# Varying a minibinder against a YokE-like PH domain

The target is a YokE-like PH domain-containing protein from Macrococcus, and the sequence used here may be just one domain of it.

Target sequence: MGQFRKISSEELFPTEQLGPEIEGTVLFPTPNGMSELQGAYIATSERLFMNVDMGERVYERVVGMHEIHGAASEEDTLTITFDIGPIKMVNLNIEDLRVFTDFLQSYIK

Starting minibinder, 80 residues: MSEEIRKYRAELRKYRRHKRRYKALAERFKELLEEAKAAGGPASEKIIAELKQILFILDVFEFYLEDKVRYAEAKLKALQ

The site spans strands and loops. The target's strands supply Phe28, Pro29, Val58, Tyr59, Arg61 and Ile87, and its loops supply Thr30, Pro31, Asn32, Met54, Glu56, Arg57, Asp83 and Ile84. The binder meets this surface with its second helix, where all the changes lie.

Every verdict on binding comes from scoring the interface of a predicted structure, so structures and outcomes alike are computed rather than measured. Each trial alters the best design so far, called the template, and is compared with it.

1. Binder Ile57 only grazes target Pro29. Ile57Tyr is expected to leave affinity about where it is. The tyrosine rests more fully against Pro29, but the extra contact brings no evident benefit, and the starting design remains the template.

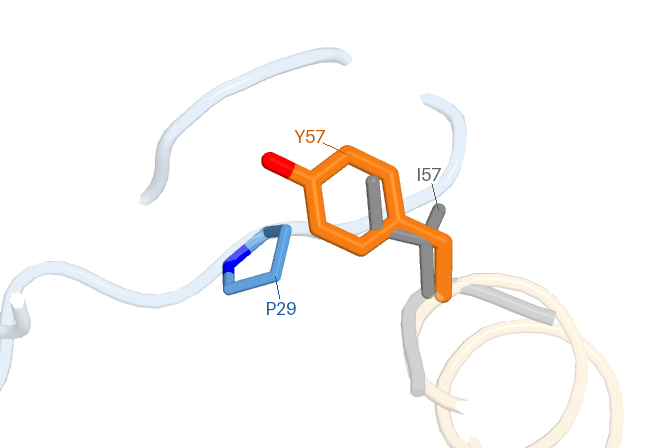
Ile57Tyr beside target Pro29, with the old side chain in gray, the new one in orange and the target in blue. In every panel, a dashed line is a polar contact in that particular model; some don't hold up in repeat predictions, and the text doesn't count them.

2. Phe56Lys replaces a binder ring that nestles among target Phe28, Pro29, Arg61, Ile84 and Ile87. Think of it as a large downgrade to predicted binding. The variant cannot be placed reliably on the target, so its contacts are unknown. A positive charge probably suits neither this largely nonpolar patch nor the nearby Arg61.

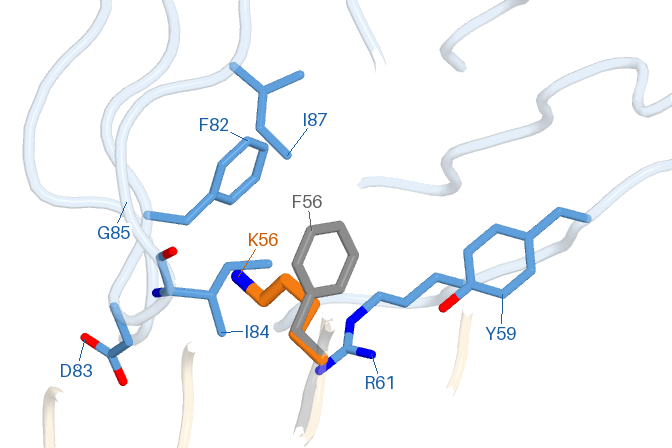
Phe56Lys laid onto the template's pose, among target Tyr59, Arg61, Ile84 and Ile87.

3. Phe61Gln removes the binder ring lying against target Pro29, Thr30 and Pro31. The prediction is a much worse binder, with no dependable bound arrangement. Aromatic rings stack well on prolines, and a flexible, polar glutamine is likely a poor substitute.

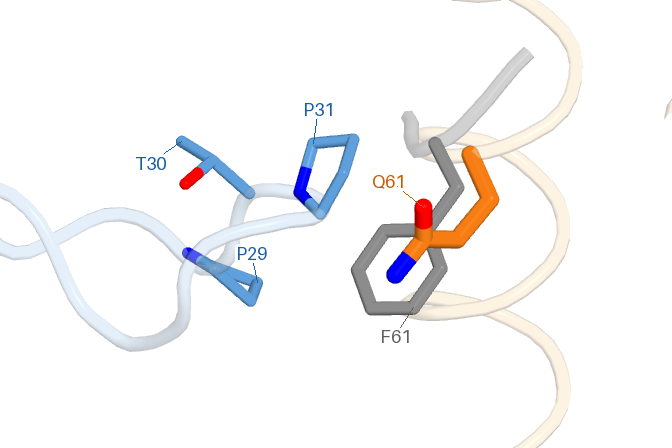
Phe61Gln beside target Pro29, Thr30 and Pro31.

4. Gln53Ile and Tyr64Asn come together. Binder Gln53 touches target Ile84, while Tyr64 covers target Thr30 and Pro31 and hydrogen bonds to Asn32. The binder bearing both is predicted to stick far less well than the template, and its placement is uncertain. Asparagine may be too short to replace the tyrosine, though either change could be responsible.

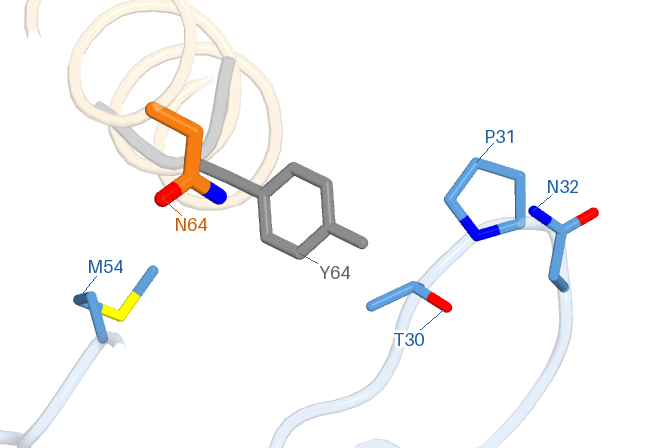
Tyr64Asn with target Thr30, Pro31, Asn32 and Met54.

5. Phe61Tyr adds a hydroxyl to the binder ring that meets target Pro29, Thr30 and Pro31. It is expected to lower affinity. No trustworthy contacts emerge, but the loss is smaller than with glutamine, suggesting that the ring helps and that a polar group is unwelcome here.

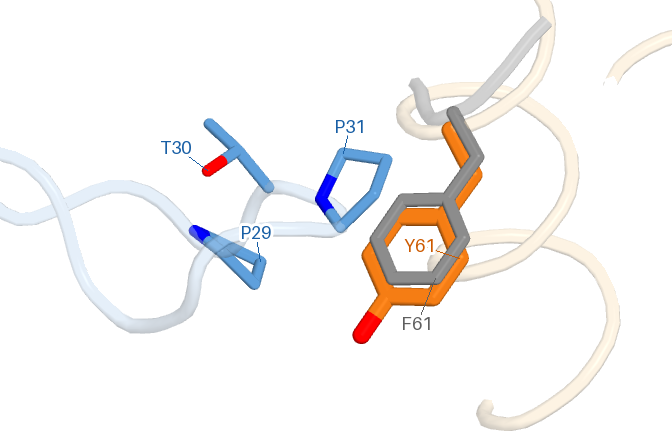
Phe61Tyr beside target Pro29, Thr30 and Pro31.

6. Binder Asp59 lies against target Tyr59, hydrogen bonds to it and forms a salt bridge with target Arg61. Think of Asp59Tyr as a severe downgrade to modelled binding. The new contacts are unresolved, but a neutral ring cannot keep the salt bridge, and its bulk may crowd the site.

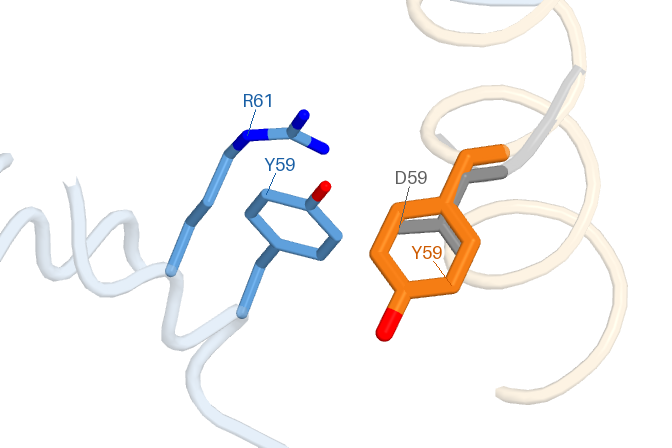
Binder Asp59Tyr laid onto the template's pose, near target Tyr59 and Arg61.

7. Glu66Tyr and Asp67Asn remove neighbouring negative charges from the binder. Glu66 touches target Arg57. Asp67 touches target Met54, Glu56 and Arg57, hydrogen bonds to the backbone of Glu56 and Arg57, and pairs with the arginine's charge. The computed verdict is a far weaker binder with no settled position. Losing charge beside Arg57 is a plausible cause, but the changes cannot be separated.

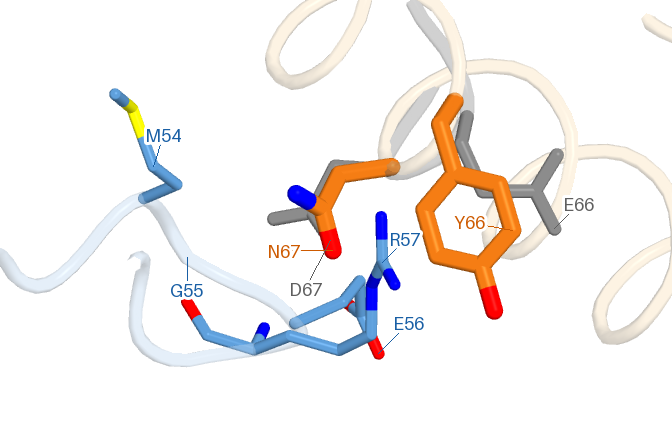
Glu66Tyr and Asp67Asn laid onto the template's pose, by target Met54, Glu56 and Arg57.

8. Asp67Met alone replaces the binder aspartate that grips the target's Met54 to Arg57 loop. The binder bearing it is predicted to hold on far more weakly than the template. Its bound position is unclear. Methionine's side chain can supply neither the backbone hydrogen bonds nor the salt bridge, on which this template seems to rely.

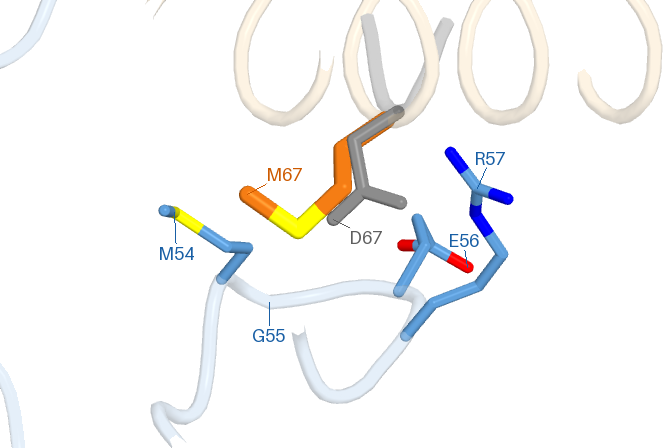
Asp67Met laid onto the template's pose, by target Met54, Gly55, Glu56 and Arg57.

9. Asp67Trp puts a large aromatic group in place of the same loop-binding aspartate. It is expected to lower affinity sharply, and no reliable complex results. Extra nonpolar surface apparently fails to make up for the polar bonds in this template.

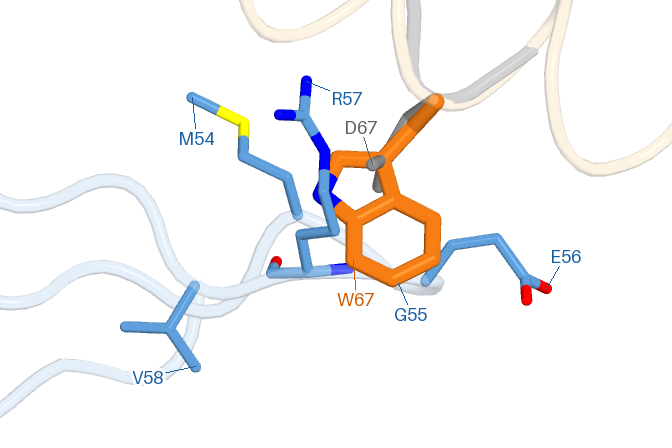
Asp67Trp laid onto the template's pose, along target Met54 through Val58.

10. Phe56Val shrinks the binder side chain seated among target Phe28, Pro29, Arg61, Ile84 and Ile87. Count it as a major downgrade to predicted binding. With no firm placement to inspect, the likely lesson is that being nonpolar is not enough, since valine cannot reach as far as the ring and also favors helices less.

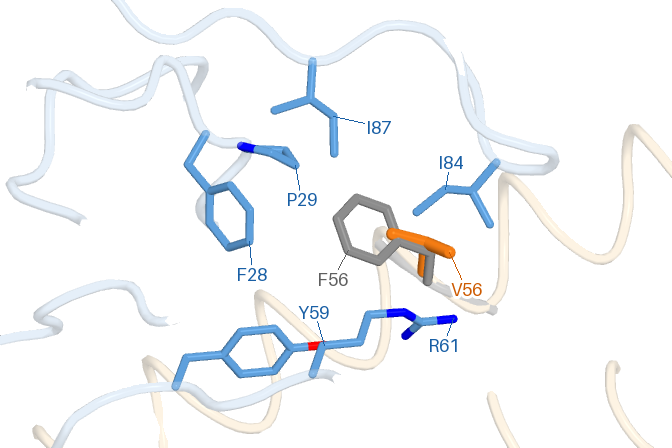
Phe56Val laid onto the template's pose, among target Phe28, Pro29, Ile84 and Ile87.

11. Asp67Met is paired with Arg70Trp. Binder Asp67 bonds to the target's Glu56 and Arg57, while binder Arg70 leans on Arg57 despite their like charges. The prediction is a much poorer binder whose contacts cannot be assigned. Removing the repulsion this way apparently does not offset losing the aspartate.

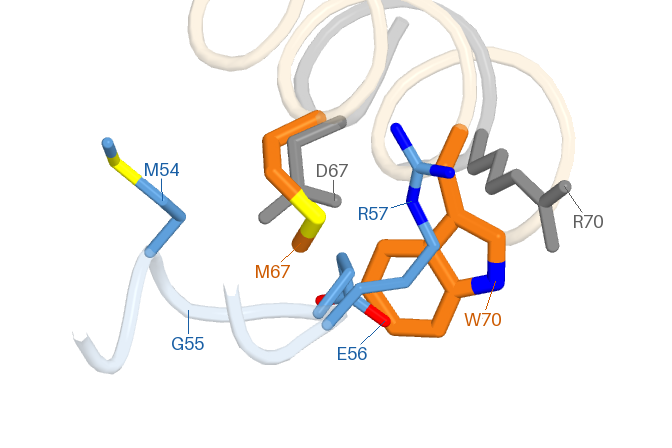
Asp67Met and Arg70Trp laid onto the template's pose, near target Met54, Glu56 and Arg57.

12. Phe56Leu and Asp67Ile replace both the binder ring in the target's Phe28 and Ile84 patch and the aspartate at its Arg57 loop. This variant is predicted to stick far worse than the template and finds no convincing position. Both regions may be weakened, so leucine's own effect is unknown.

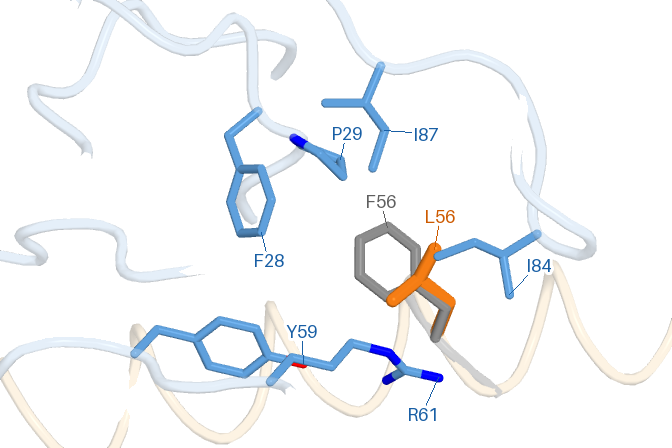
Phe56Leu laid onto the template's pose, among target Phe28, Pro29, Ile84 and Ile87.

13. Tyr64Met and Arg70Gln change the binder tyrosine at target Thr30, Pro31 and Asn32, and the arginine beside target Arg57. Together they are expected to lower affinity greatly, leaving the interface undefined. As in trial 4, the loss of Tyr64's ring and hydrogen bond is a suspect, but neither trial isolates it.

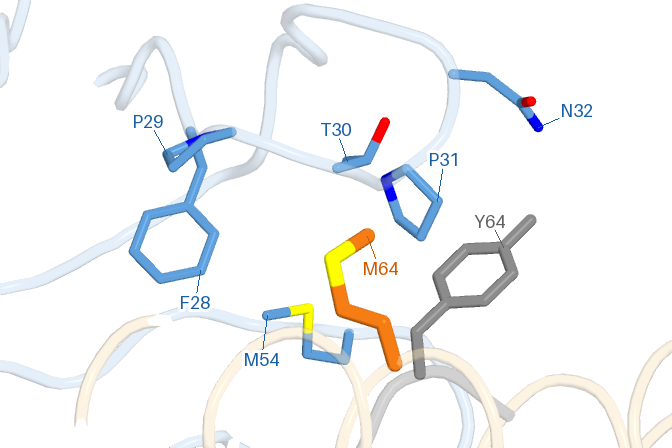
Tyr64Met with target Thr30, Pro31, Asn32 and Met54.

14. Binder Tyr71 rests against target Glu56. Think of Tyr71Arg as an upgrade to predicted binding. Arginine keeps that contact and adds a salt bridge to Glu56, the likely source of the gain. Nearby, target Met54 now touches binder Tyr64 and loses contact with Asp67. This variant becomes the template.

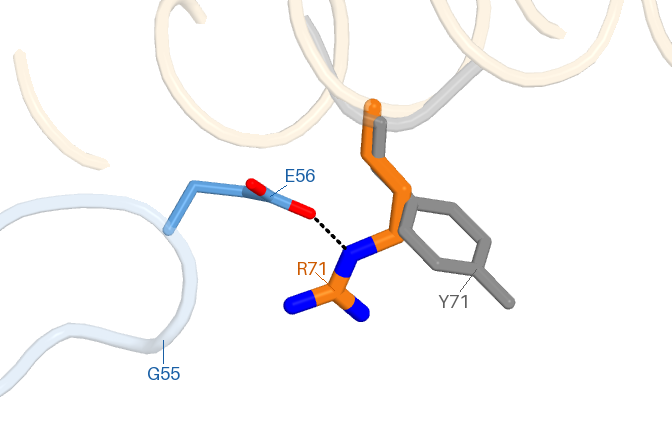
Tyr71Arg beside target Gly55 and Glu56.

15. Glu66Lys and Arg70Tyr alter binder residues that both touch target Arg57. The computed result is a far worse binder, without a credible bound arrangement. Turning a negative charge positive beside Arg57 may cause repulsion, although the tyrosine could also contribute. Neither change is kept.

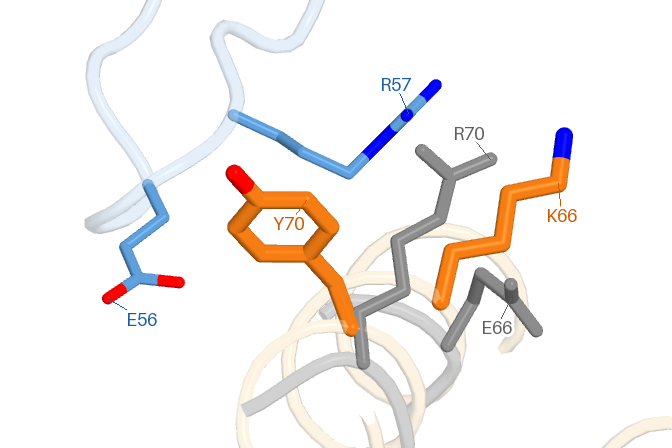
Glu66Lys and Arg70Tyr near target Glu56 and Arg57.

16. Asp67Met is now tried with Arg71 present. In this template, binder Asp67 touches target Glu56 and hydrogen bonds to the backbone of Glu56 and Arg57. The binder bearing methionine is predicted to stick better than the template. Met67 lies against target Met54, Glu56 and Arg57, while binder Phe63 loses a backbone hydrogen bond to Arg57. Only Arg71 distinguishes this variant from that of trial 8, so its salt bridge may secure the loop and let position 67 trade polar bonds for packing. Met67 joins the template.

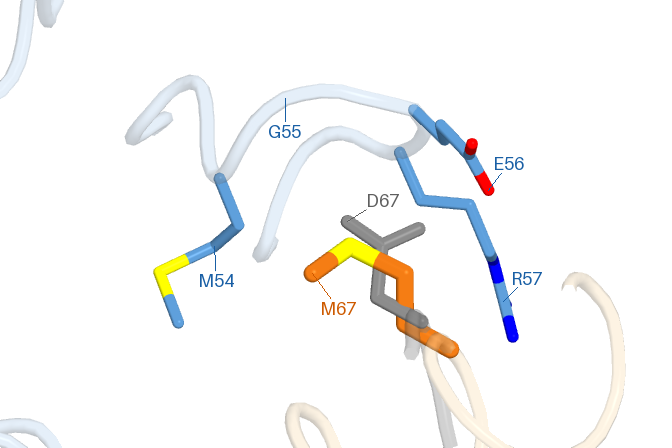
Asp67Met with target Met54, Gly55, Glu56 and Arg57.

17. Binder Lys52 touches target Asp83 and forms a salt bridge with it. Lys52Thr is expected to lower affinity. Threonine contacts target Asp83 and Ile84 but carries no charge, which suggests that the ion pair is worth more than the added packing. Lys52 stays.

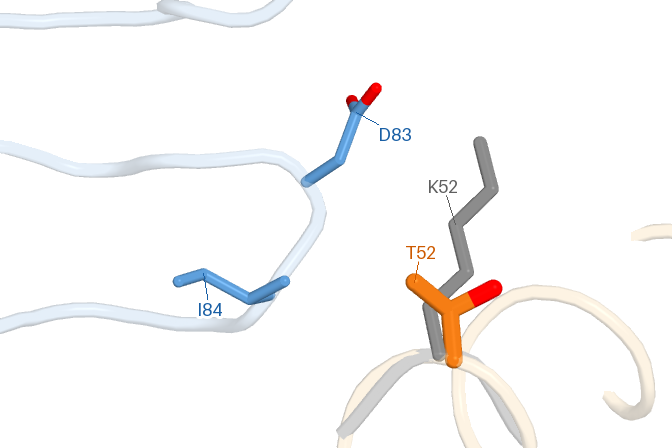
Lys52Thr beside target Asp83 and Ile84.

18. Leu65Ala and Glu66Asp shorten binder residues that make no consistent target contact in the current template. Think of the pair as an upgrade to modelled binding. Ala65 likewise makes no lasting contact, whereas Asp66 forms a salt bridge with target Arg57. The shorter acid may position its charge better, though a contribution from alanine cannot be excluded. Both changes enter the template.

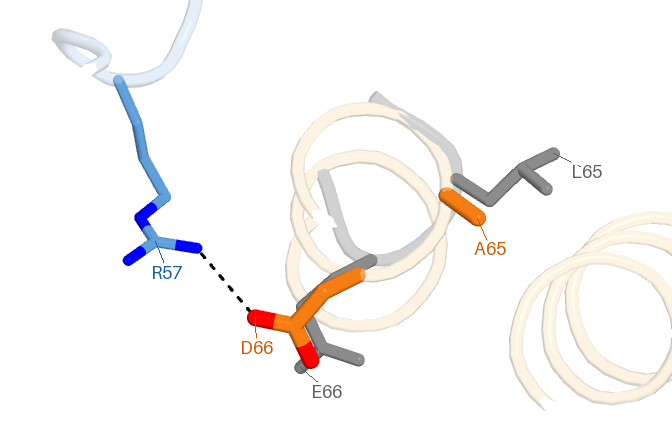
Leu65Ala and Glu66Asp with target Arg57.

19. Phe56Tyr adds a hydroxyl to the binder ring surrounded by target Phe28, Pro29, Tyr59, Arg61, Ile84 and Ile87. The prediction is a much worse binder that cannot be positioned with confidence. The hydroxyl may lack room or a hydrogen-bonding partner in this patch, and Phe56 stays.

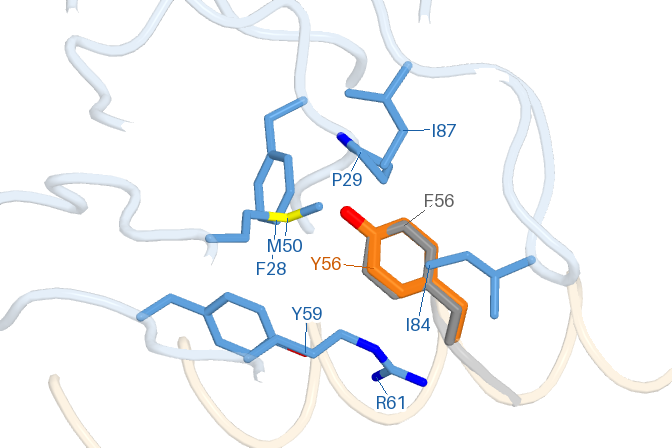
Phe56Tyr laid onto the template's pose, among target Phe28, Met50, Tyr59, Ile84 and Ile87.

The best design overall is that of trial 18, carrying Leu65Ala, Glu66Asp, Asp67Met and Tyr71Arg. It is predicted to bind far better than the start, and its interface is modelled with confidence.

Final sequence: MSEEIRKYRAELRKYRRHKRRYKALAERFKELLEEAKAAGGPASEKIIAELKQILFILDVFEFYADMKVRRAEAKLKALQ

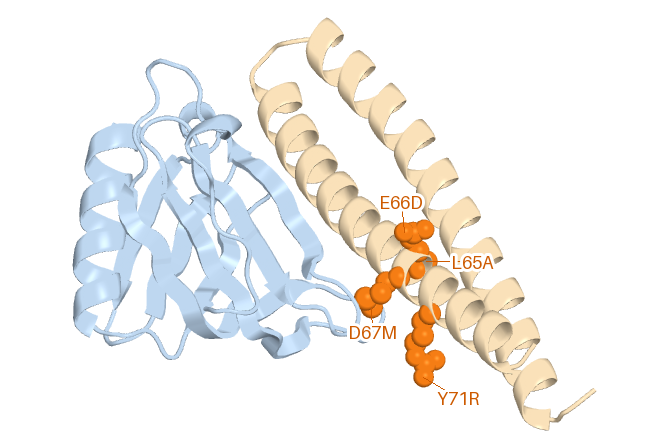
The whole final complex, with the target in pale blue, the binder in pale orange and the side chains that differ from the start as orange spheres.

Against this target, the predictions favor a helix with an aromatic centre and well-matched charges around it. Binder position 56 prefers phenylalanine in the patch around target Phe28, Ile84 and Ile87, and position 61 prefers it against target Thr30 and Pro31. Binder Tyr64, which hydrogen bonds to target Asn32, looks worth keeping, although it is only changed alongside other residues. Binder Val60 and Phe63 add packing around target Tyr59 but are untested.

The favored charge pairs are binder Lys52 with target Asp83, binder Asp59 with target Arg61, binder Arg71 with target Glu56 and, less certainly, binder Asp66 with target Arg57. Binder Lys68 also pairs with Glu56 in the final model. Position 67 depends on its surroundings, favoring aspartate when position 71 is tyrosine and methionine when it is arginine.

The predictions argue against shrinking the central phenylalanines or making them more polar, even by a hydroxyl. They also disfavor removing the charges at binder positions 52 and 59, or giving up Asp67's hold on the target loop before another anchor is in place.